Changes to an antibody Fv against a flatworm cyclin-dependent kinase 2-associated protein

The target, cyclin-dependent kinase 2-associated protein from Platyhelminthes (possibly one domain of it): MTQNTSIPVSYPMMPPIDDLNKYAHLLQVIEEMGRDIKPTYANNKNAAERLKKNIHTARILVRECVSELERVMKA

The starting Fv, with the heavy and light chains each numbered sequentially: VH: EVKLEESGGGLVQPGRSMKLSCVASGFNSKDSYINWVRQSPEKGLEWIAQIGPKDLDYETYYSDSVKGRFTISRDDSKSSVYLQMKNLRSEDMGIYYCTWEILYIQNWGQGTSVTVSS VL: DVVMTQTPLSLPVSLGDQASISCRSSQSLLTSSGYNYLHWYLQKPGQSPKLLIHRASYRASGVPDRFSGSGSGTDFTLKISRVEAEDLGVYFCSQYLTWAWTFGGGTKLELK

Computed backbone of the complex, before any changes:
């Protein structure tokens, strides 16, 4: 696996959304949210709406990740 | 398995009111974004309204063509979404679909037909 | 409003052909998020639309890999590597930059 020299290692390449495990999906959503933060504070209304939707998506994914972890830990 | 079933369409005279319903099964509706989209030969597919999930206080949005005349609402205990349509016009004629979306999974019902004619 | 323009209006094919459908938007769909906010749909005769591709290039659940989406900004393409009978119908692109969606006029994929 080859990395670009001056670019930080990013999260794994996104597979088709329906095949993502919940953790990989959450990491992609976190990346999207991060890119919309500065535009939101600069009063970009579209970025603020995307950020709001992605925060909601992240809440769902966190719940699912916690539930999956609890199931594995009890097994 | 998610199933969406619209109902309440039919023939209505201009200026009158009609209420559409959409019932979902096989999913947790409280986390979903729900939309109404209509389809007509003249305008093709046209987004009408959205209602957000409970976590976002059921925030609603409307296209300019229906704002002030249509009201979207939901009842999560019945897994249902509604579209109250007032002061109907001939331009509102078409097939109305409800859509359900969560985590990039998007489902459409089969549609209910609305005919606006004198 | 964001205007979506599809070409061609009709695309006659033989089964097994490669097919290519274009969609152009009146403004960029590539956002600060790093994604293009464009969907592709297929509506088969007598059915409701079904999501094929989200964010320009990501296949929806259950969509065969013969479907691929590409493009960025204002110009997008849907390709079908080998057309099958079940692929016939009308294809729509749409934008979803915010809560308001707009759709292209459709491209009918039909047998010669």
């Amino acid at each position: 696996m080859t990395q670009n020299t001056s670019i930080p290692v990013s999260y794994p390449m996104m597979p088709p959304i329906d095949d993502l495990n919940k953790y990989a999906h959450l990491l992609q959503v976190i990346e999207e949210m991060g890119r919309d933060i500065k535009p939101t504070y600069a009063n970009n209304k579209n970025a603020a709406e995307r950020l709001k939707k992605n925060i909601h998506t992240a809440r769902i994914l966190v719940r699912e990740c916690v539930s999956e972890l609890e199931r594995v830990m009890k097994a | 398995e998610v199933k969406l079933e619209e109902s309440g369409g039919g023939l209505v005279q201009p200026g009158r009111s009609m209420k559409l319903s959409c019932v979902a099964s096989g999913f947790n509706s409280k986390d979903s974004y729900i939309n109404w989209v209509r389809q007509s030969p003249e305008k093709g597919l046209e987004w009408i309204a959205q209602i957000g999930p409970k976590d976002l206080d059921y925030e609603t949005y409307y296209s300019d063509s229906v704002k002030g005349r249509f009201t979207i609402s939901r009842d999560d205990s019945k897994s249902s979404v509604y579209l109250q349509m007032k002061n109907l016009r001939s331009e509102d004629m078409g097939i109305y679909y409800c859509t359900w979306e969560i985590l990039y999974i998007q489902n459409w019902g089969q549609g209910t037909s609305v005919t606006v004619s004198s | 409003d964001v205007v979506m323009t599809q070409t061609p209006l009709s695309l006659p094919v033989s089964l097994g052909d490669q097919a290519s459908i274009s969609c152009r938007s009146s403004q960029s769909l590539l956002t600060s998020s790093g994604y293009n906010y464009l969907h592709w749909y297929l509506q088969k005769p007598g059915q409701s639309p079904k999501l094929l591709i989200h964010r320009a290039s990501y296949r929806a659940s259950g969509v065969p890999d013969r479907f691929s989406g590409s493009g960025s900004g204002t110009d997008f393409t849907l390709k079908i590597s080998r057309v099958e009978a079940e692929d016939l119908g009308v294809y729509f692109c749409s934008q979803y930059l915010t809560w308001a969606w707009t759709f292209g006029g459709g491209t009918k994929l039909e047998l010669k």

All structures and binding effects here come from computation, and none has been measured.

1. What does heavy I102L do to the starting design? Predicted binding is unchanged. In CDR-H3, the isoleucine rests against target I60, while leucine only grazes I60 and H56. Contacts with target I17 and D18 also fade. The two side chains are equally large and both hydrophobic, which may explain the tolerance. The starting design remains the parent.

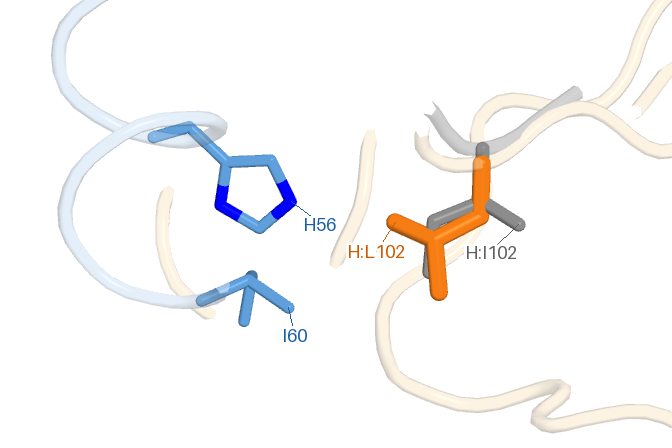
Heavy I102L beside target H56 and I60, with the old side chain in gray, the new one in orange and target residues in blue. Here and below, any dashes link polar atoms that lie close in one sampled model; the text follows the consensus of the predictions, so the two can differ.

2. How does heavy D31G fare with light Y35W/Y37P? The combination is predicted to diminish binding sharply. In the parent, heavy D31 forms a salt bridge with target R63, touches I60 and hydrogen-bonds to H56 through its backbone. In CDR-L1, light Y35 and Y37 lie against target E32 and R50. The variant cannot be placed reliably. Glycine removes a charge partner and proline may distort the loop, but no single change can be blamed, and none is kept.

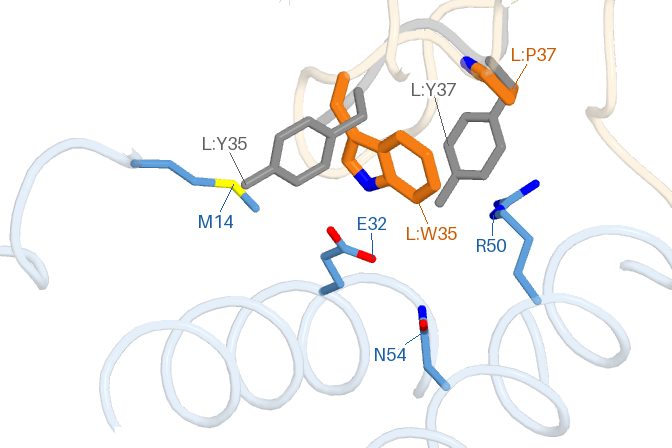
Light Y35W/Y37P, laid onto the parent's pose, with target M14, E32, R50 and N54.

3. What comes of light S32R/Y35K/Y58D? This variant is less likely to bind, by the model. In the parent, light S32 hydrogen-bonds to target D36 and R50, light Y35 meets target E32, and light Y58 skims target M14 and P15. The new contacts are uncertain because no dependable pose emerges. Although E32 and D36 might welcome positive charges, target R35 and R50 are nearby and could repel them. The parent stays.

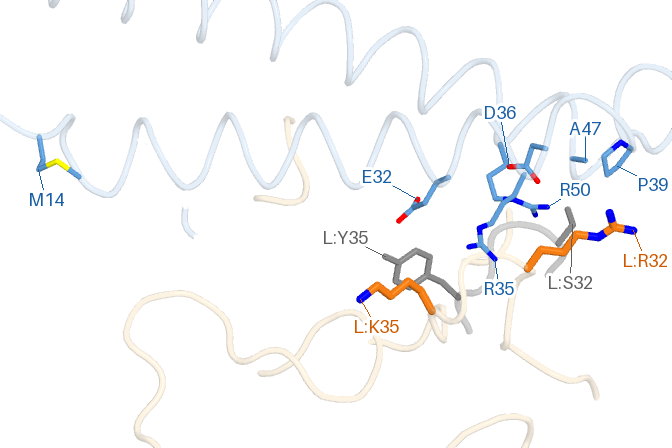
Light S32R/Y35K with target residues including E32, R35, D36 and R50.

4. Does light T98V make a difference? It is predicted to be harmless, without being helpful. In CDR-L3, threonine touches target N46, and valine touches both N46 and E49. Elsewhere, heavy D55 gains a hydrogen bond to target H56, while contacts with I17 and D18 drop away. Valine has nearly the shape of threonine, so the hydroxyl seems dispensable here. The change is not kept.

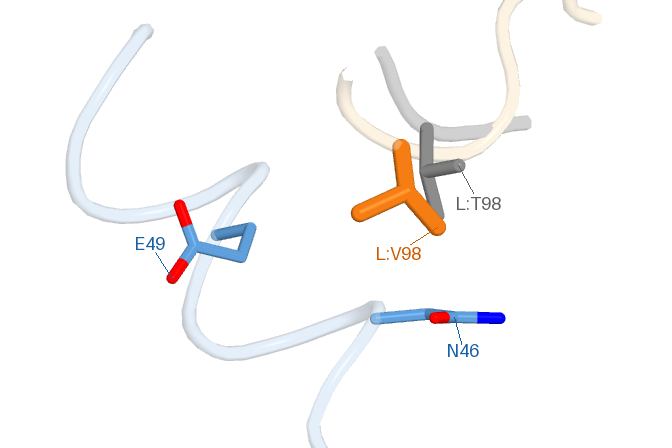
Light T98V next to target N46 and E49.

5. What happens with heavy D55E? Predicted binding stays about the same. The CDR-H2 aspartate pairs with target R63. The longer glutamate pairs with R59 instead, and also leans on H56 and hydrogen-bonds to it. This basic stretch of helix apparently offers a partner to an acid of either length. The parent keeps its aspartate.

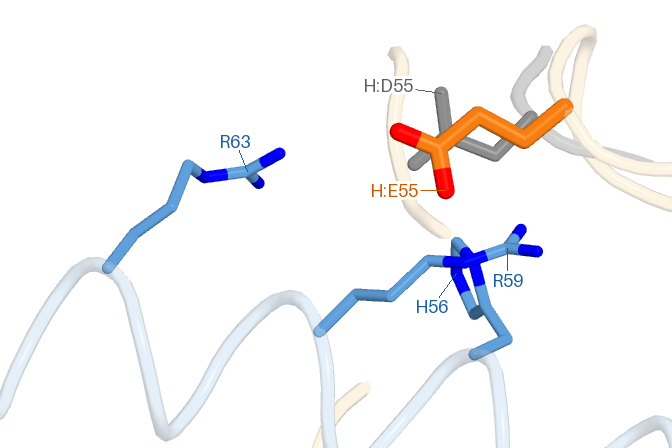
Heavy D55E with target H56, R59 and R63.

6. What is the effect of heavy Y33G with light T31Y/S32Y? The set is computed to be strongly unfavorable. In the parent, heavy Y33 in CDR-H1 lies against target K53, light T31 touches target R50, and light S32 hydrogen-bonds to target D36 and R50. The variant has no trustworthy pose. Glycine may leave a gap beside K53 and the tyrosines may crowd CDR-L1, though these effects cannot be separated. All three changes are dropped.

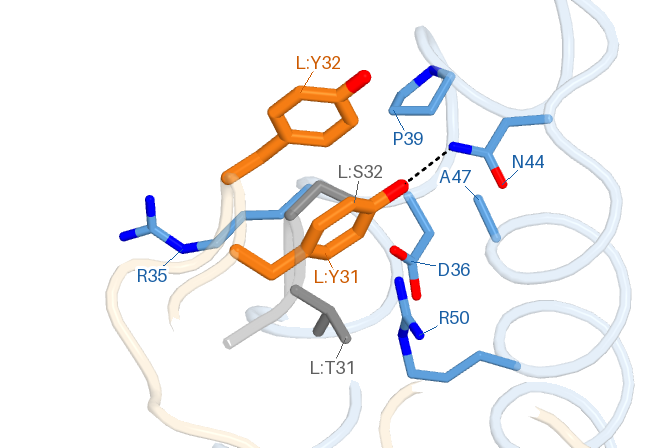
Light T31Y/S32Y with target residues including R35, D36, P39 and R50.

7. Where does heavy Y33W/Q50E with light T31R lead? Predicted binding is essentially unchanged, although the pose shifts. Heavy W33 retains the contact with target K53 and adds a hydrogen bond to H56. Heavy Q50 only brushes K53, whereas glutamate forms a salt bridge with it but sits near the negative target E49. Light T31 touches target R50, whereas arginine pairs with E32 and D36 while staying near that positive residue. Each new attraction thus comes with a repulsion, and they may cancel. The parent stays.

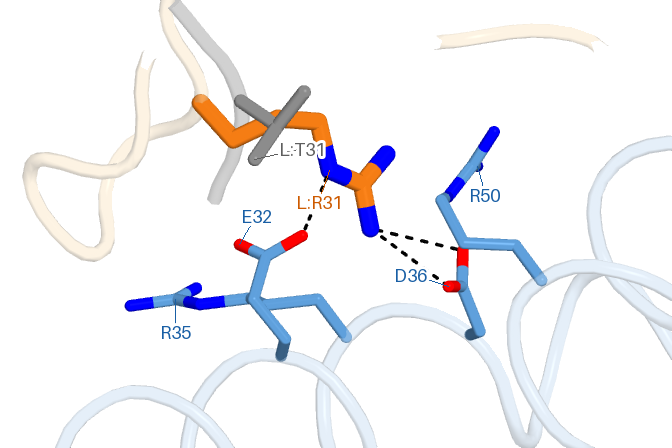
Light T31R, with the parent laid onto the variant's pose, among target E32, R35, D36 and R50.

8. Does light R59Q matter? The model finds it harmless, with no gain. This CDR-L2 arginine just reaches target P16 and D18, and glutamine makes no lasting contact. Contacts with target I17 also disappear, as in variants 1 and 4, while heavy Y33 picks up target H56. This edge of the interface therefore seems to contribute little. The change is not carried forward.

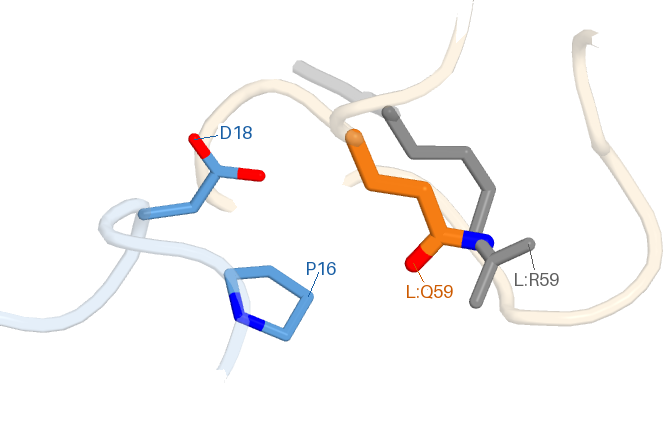
Light R59Q near target P16 and D18.

9. What does heavy Y33S do on its own? Predicted binding is reduced. The tyrosine ring lies against target K53, and with serine the model finds no convincing placement for the Fv. Serine keeps a hydroxyl but offers little surface to the lysine's long hydrocarbon stem. Since tryptophan is tolerated in variant 7, the likely need is for a ring. The parent is retained.

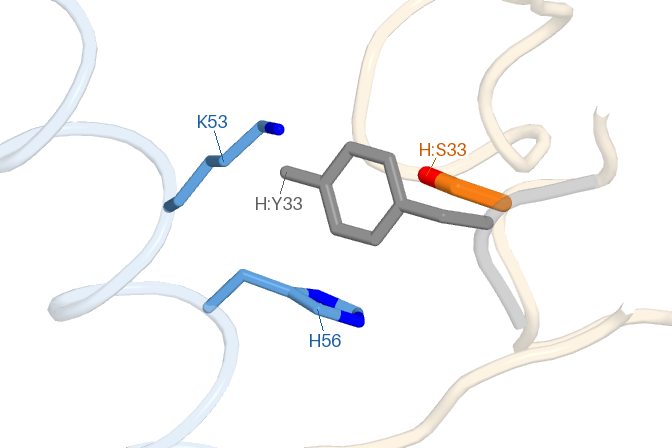
Heavy Y33S, laid onto the parent's pose, with target K53 and H56.

10. How does heavy L103I with light T31S/Y37V turn out? Together they are predicted to be harmful. In the parent, heavy L103 in CDR-H3 nestles among target H25, T57, I60 and L61, while light T31 and Y37 both touch target R50. The variant's pose is too uncertain to read. Smaller side chains may leave R50 poorly covered, or isoleucine may fit differently from leucine, but neither is tested alone. Nothing is kept.

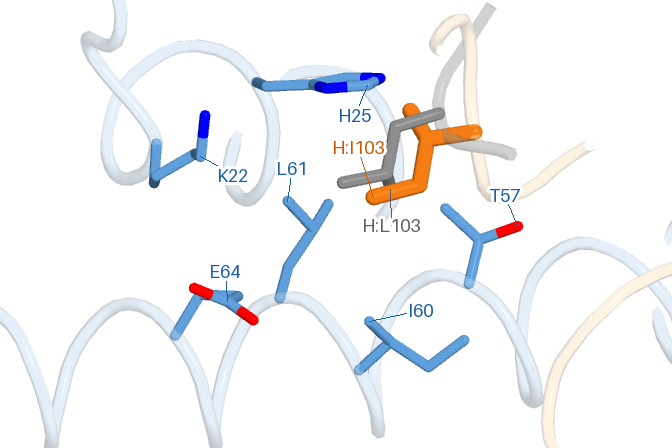
Heavy L103I with target residues including H25, T57, I60 and L61.

11. What follows from heavy Y104F with light S33D/Y58L? Predicted binding is greatly reduced. In the parent, heavy Y104 touches target I17, light S33 hydrogen-bonds to target R35 through its backbone, and light Y58 lightly meets target M14 and P15. The variant settles into no reliable pose. The new aspartate might be repelled by target E32 and D36, but the contacts do not identify a cause. The parent stands.

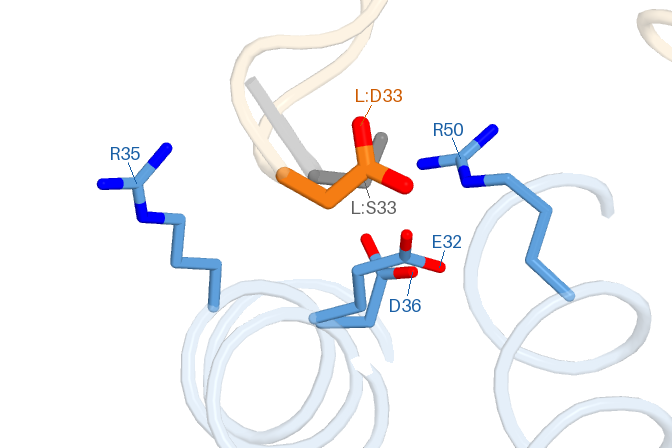
Light S33D, laid onto the parent's pose, with target E32, R35, D36 and R50.

12. What is the result of heavy G52Y? It is predicted to boost binding greatly. The CDR-H2 glycine has no consistent contact with the target. Tyrosine lies against target E49 and K53 and hydrogen-bonds to E49, whose bond with heavy Y61 is lost. Heavy Y33 also reaches target H56, and light Y37 gains a hydrogen bond to target E32. The ring probably fills vacant space along the charged residues' stems while its hydroxyl satisfies the carboxylate. This variant becomes the parent.

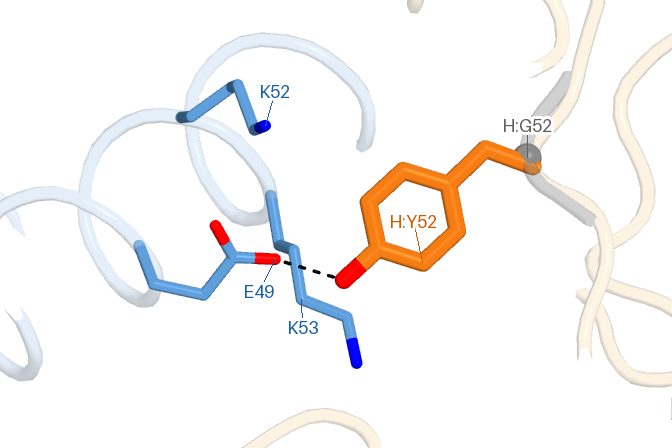
Heavy G52Y with target E49, K52 and K53.

13. How does this parent respond to heavy Y33F/I102L with light A100P? The combination is computed to be unfavorable. Heavy F33 touches target K53 and H56 just as tyrosine does, while heavy L102 again loosens the contact with target I60. Heavy L103 also loses I60, and light S32 loses its hydrogen bond to target R50. Neither alanine nor proline at light 100 holds a target contact, so any effect there is presumably indirect, perhaps through the shape of CDR-L3. The cause is unresolved, and the changes are discarded.

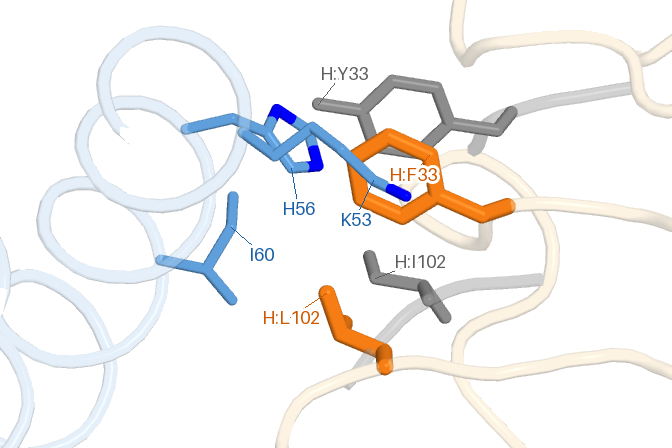
Heavy Y33F/I102L with target K53, H56 and I60.

14. How does it respond to heavy Y33F/L103P with light L97D? Predicted binding is improved, and the pose shifts. Heavy F33 again preserves the contacts with target K53 and H56. Heavy L103 touches target H25, I60 and L61, whereas proline rests on T57 and hydrogen-bonds to H25 through its backbone. In CDR-L3, light L97 hardly reaches target R50, but aspartate forms a salt bridge with it. Heavy Q50 also gains a hydrogen bond to target K53. The charge pair and a stiffer CDR-H3 are plausible contributors, though neither is isolated. All three changes enter the new parent.

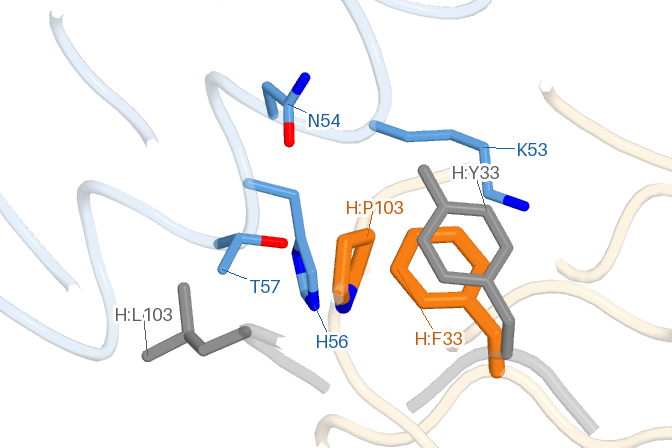
Heavy Y33F/L103P, with the earlier parent laid onto the variant's pose, beside target K53, N54, H56 and T57.

15. What does light T31L/S32T/S61N do? Predicted binding is about unchanged. Light L31 only skims target R50, as the threonine now does. Light T32 keeps the serine's contact with target P39 but lacks its hydrogen bond to N44. Light S61 holds no target contact, and asparagine just grazes target N21. Heavy Y104 also loses a hydrogen bond to target E32. These bonds appear expendable, and the parent is kept.

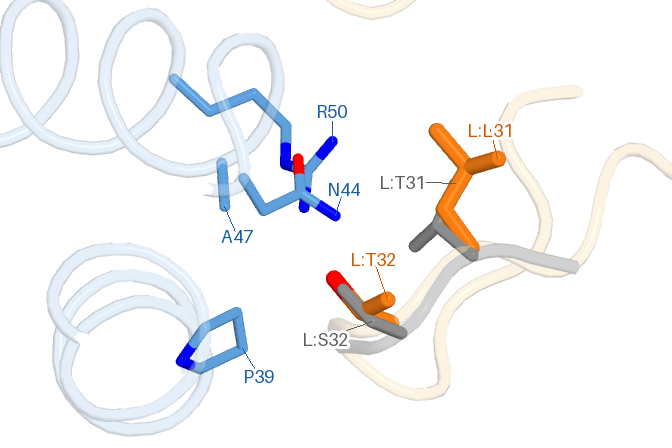
Light T31L/S32T with target P39, N44, A47 and R50.

The best design overall is variant 14, which carries heavy Y33F/G52Y/L103P and light L97D. Its predicted binding is greatly improved over the start, and its modelled interface is moderately confident.

Its sequence: VH: EVKLEESGGGLVQPGRSMKLSCVASGFNSKDSFINWVRQSPEKGLEWIAQIYPKDLDYETYYSDSVKGRFTISRDDSKSSVYLQMKNLRSEDMGIYYCTWEIPYIQNWGQGTSVTVSS VL: DVVMTQTPLSLPVSLGDQASISCRSSQSLLTSSGYNYLHWYLQKPGQSPKLLIHRASYRASGVPDRFSGSGSGTDFTLKISRVEAEDLGVYFCSQYDTWAWTFGGGTKLELK

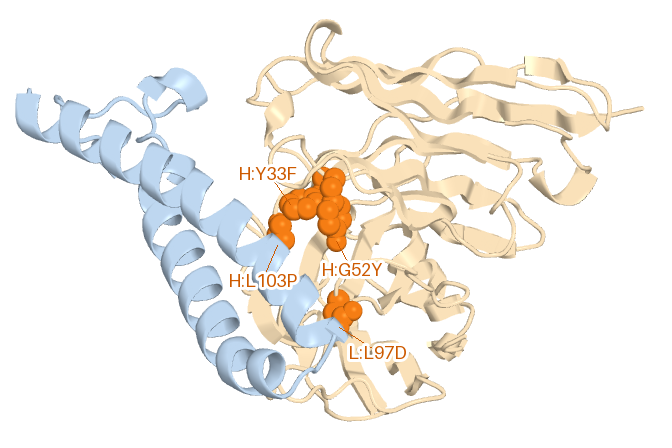
The final complex, with the target in pale blue, the binder in pale orange and side chains that differ from the start as orange spheres.

What does this target want from a binder? The predictions favor aromatic rings against the helical face bearing target E49, K52, K53 and H56. Tyrosine at heavy 52 has the clearest support. Heavy 33 also appears to need a ring, with tyrosine, phenylalanine and tryptophan all reaching K53. Heavy P53 and L56 add hydrophobic contact with target H56.

Around this core, the favored design sets acids against arginines: heavy D31 with target R63, heavy D55 or a glutamate there with target R59, and light D97 with target R50. Heavy I102 and P103 fit against target H25 and T57. Light Y35, Y37 and R55 and heavy Y104 gather around target E32, with Y37 also bonding to R50. Support for these choices comes mostly from modelled contacts and combined changes.

The predictions argue against a small side chain at heavy 33. More tentatively, they discourage bulky residues at light 32, removal of the tyrosines at light 35 and 37, and extra charge where the target mixes acids and bases. They favor covering vacant surface near E49 and K53 over adjusting the fringe near I17 and D18.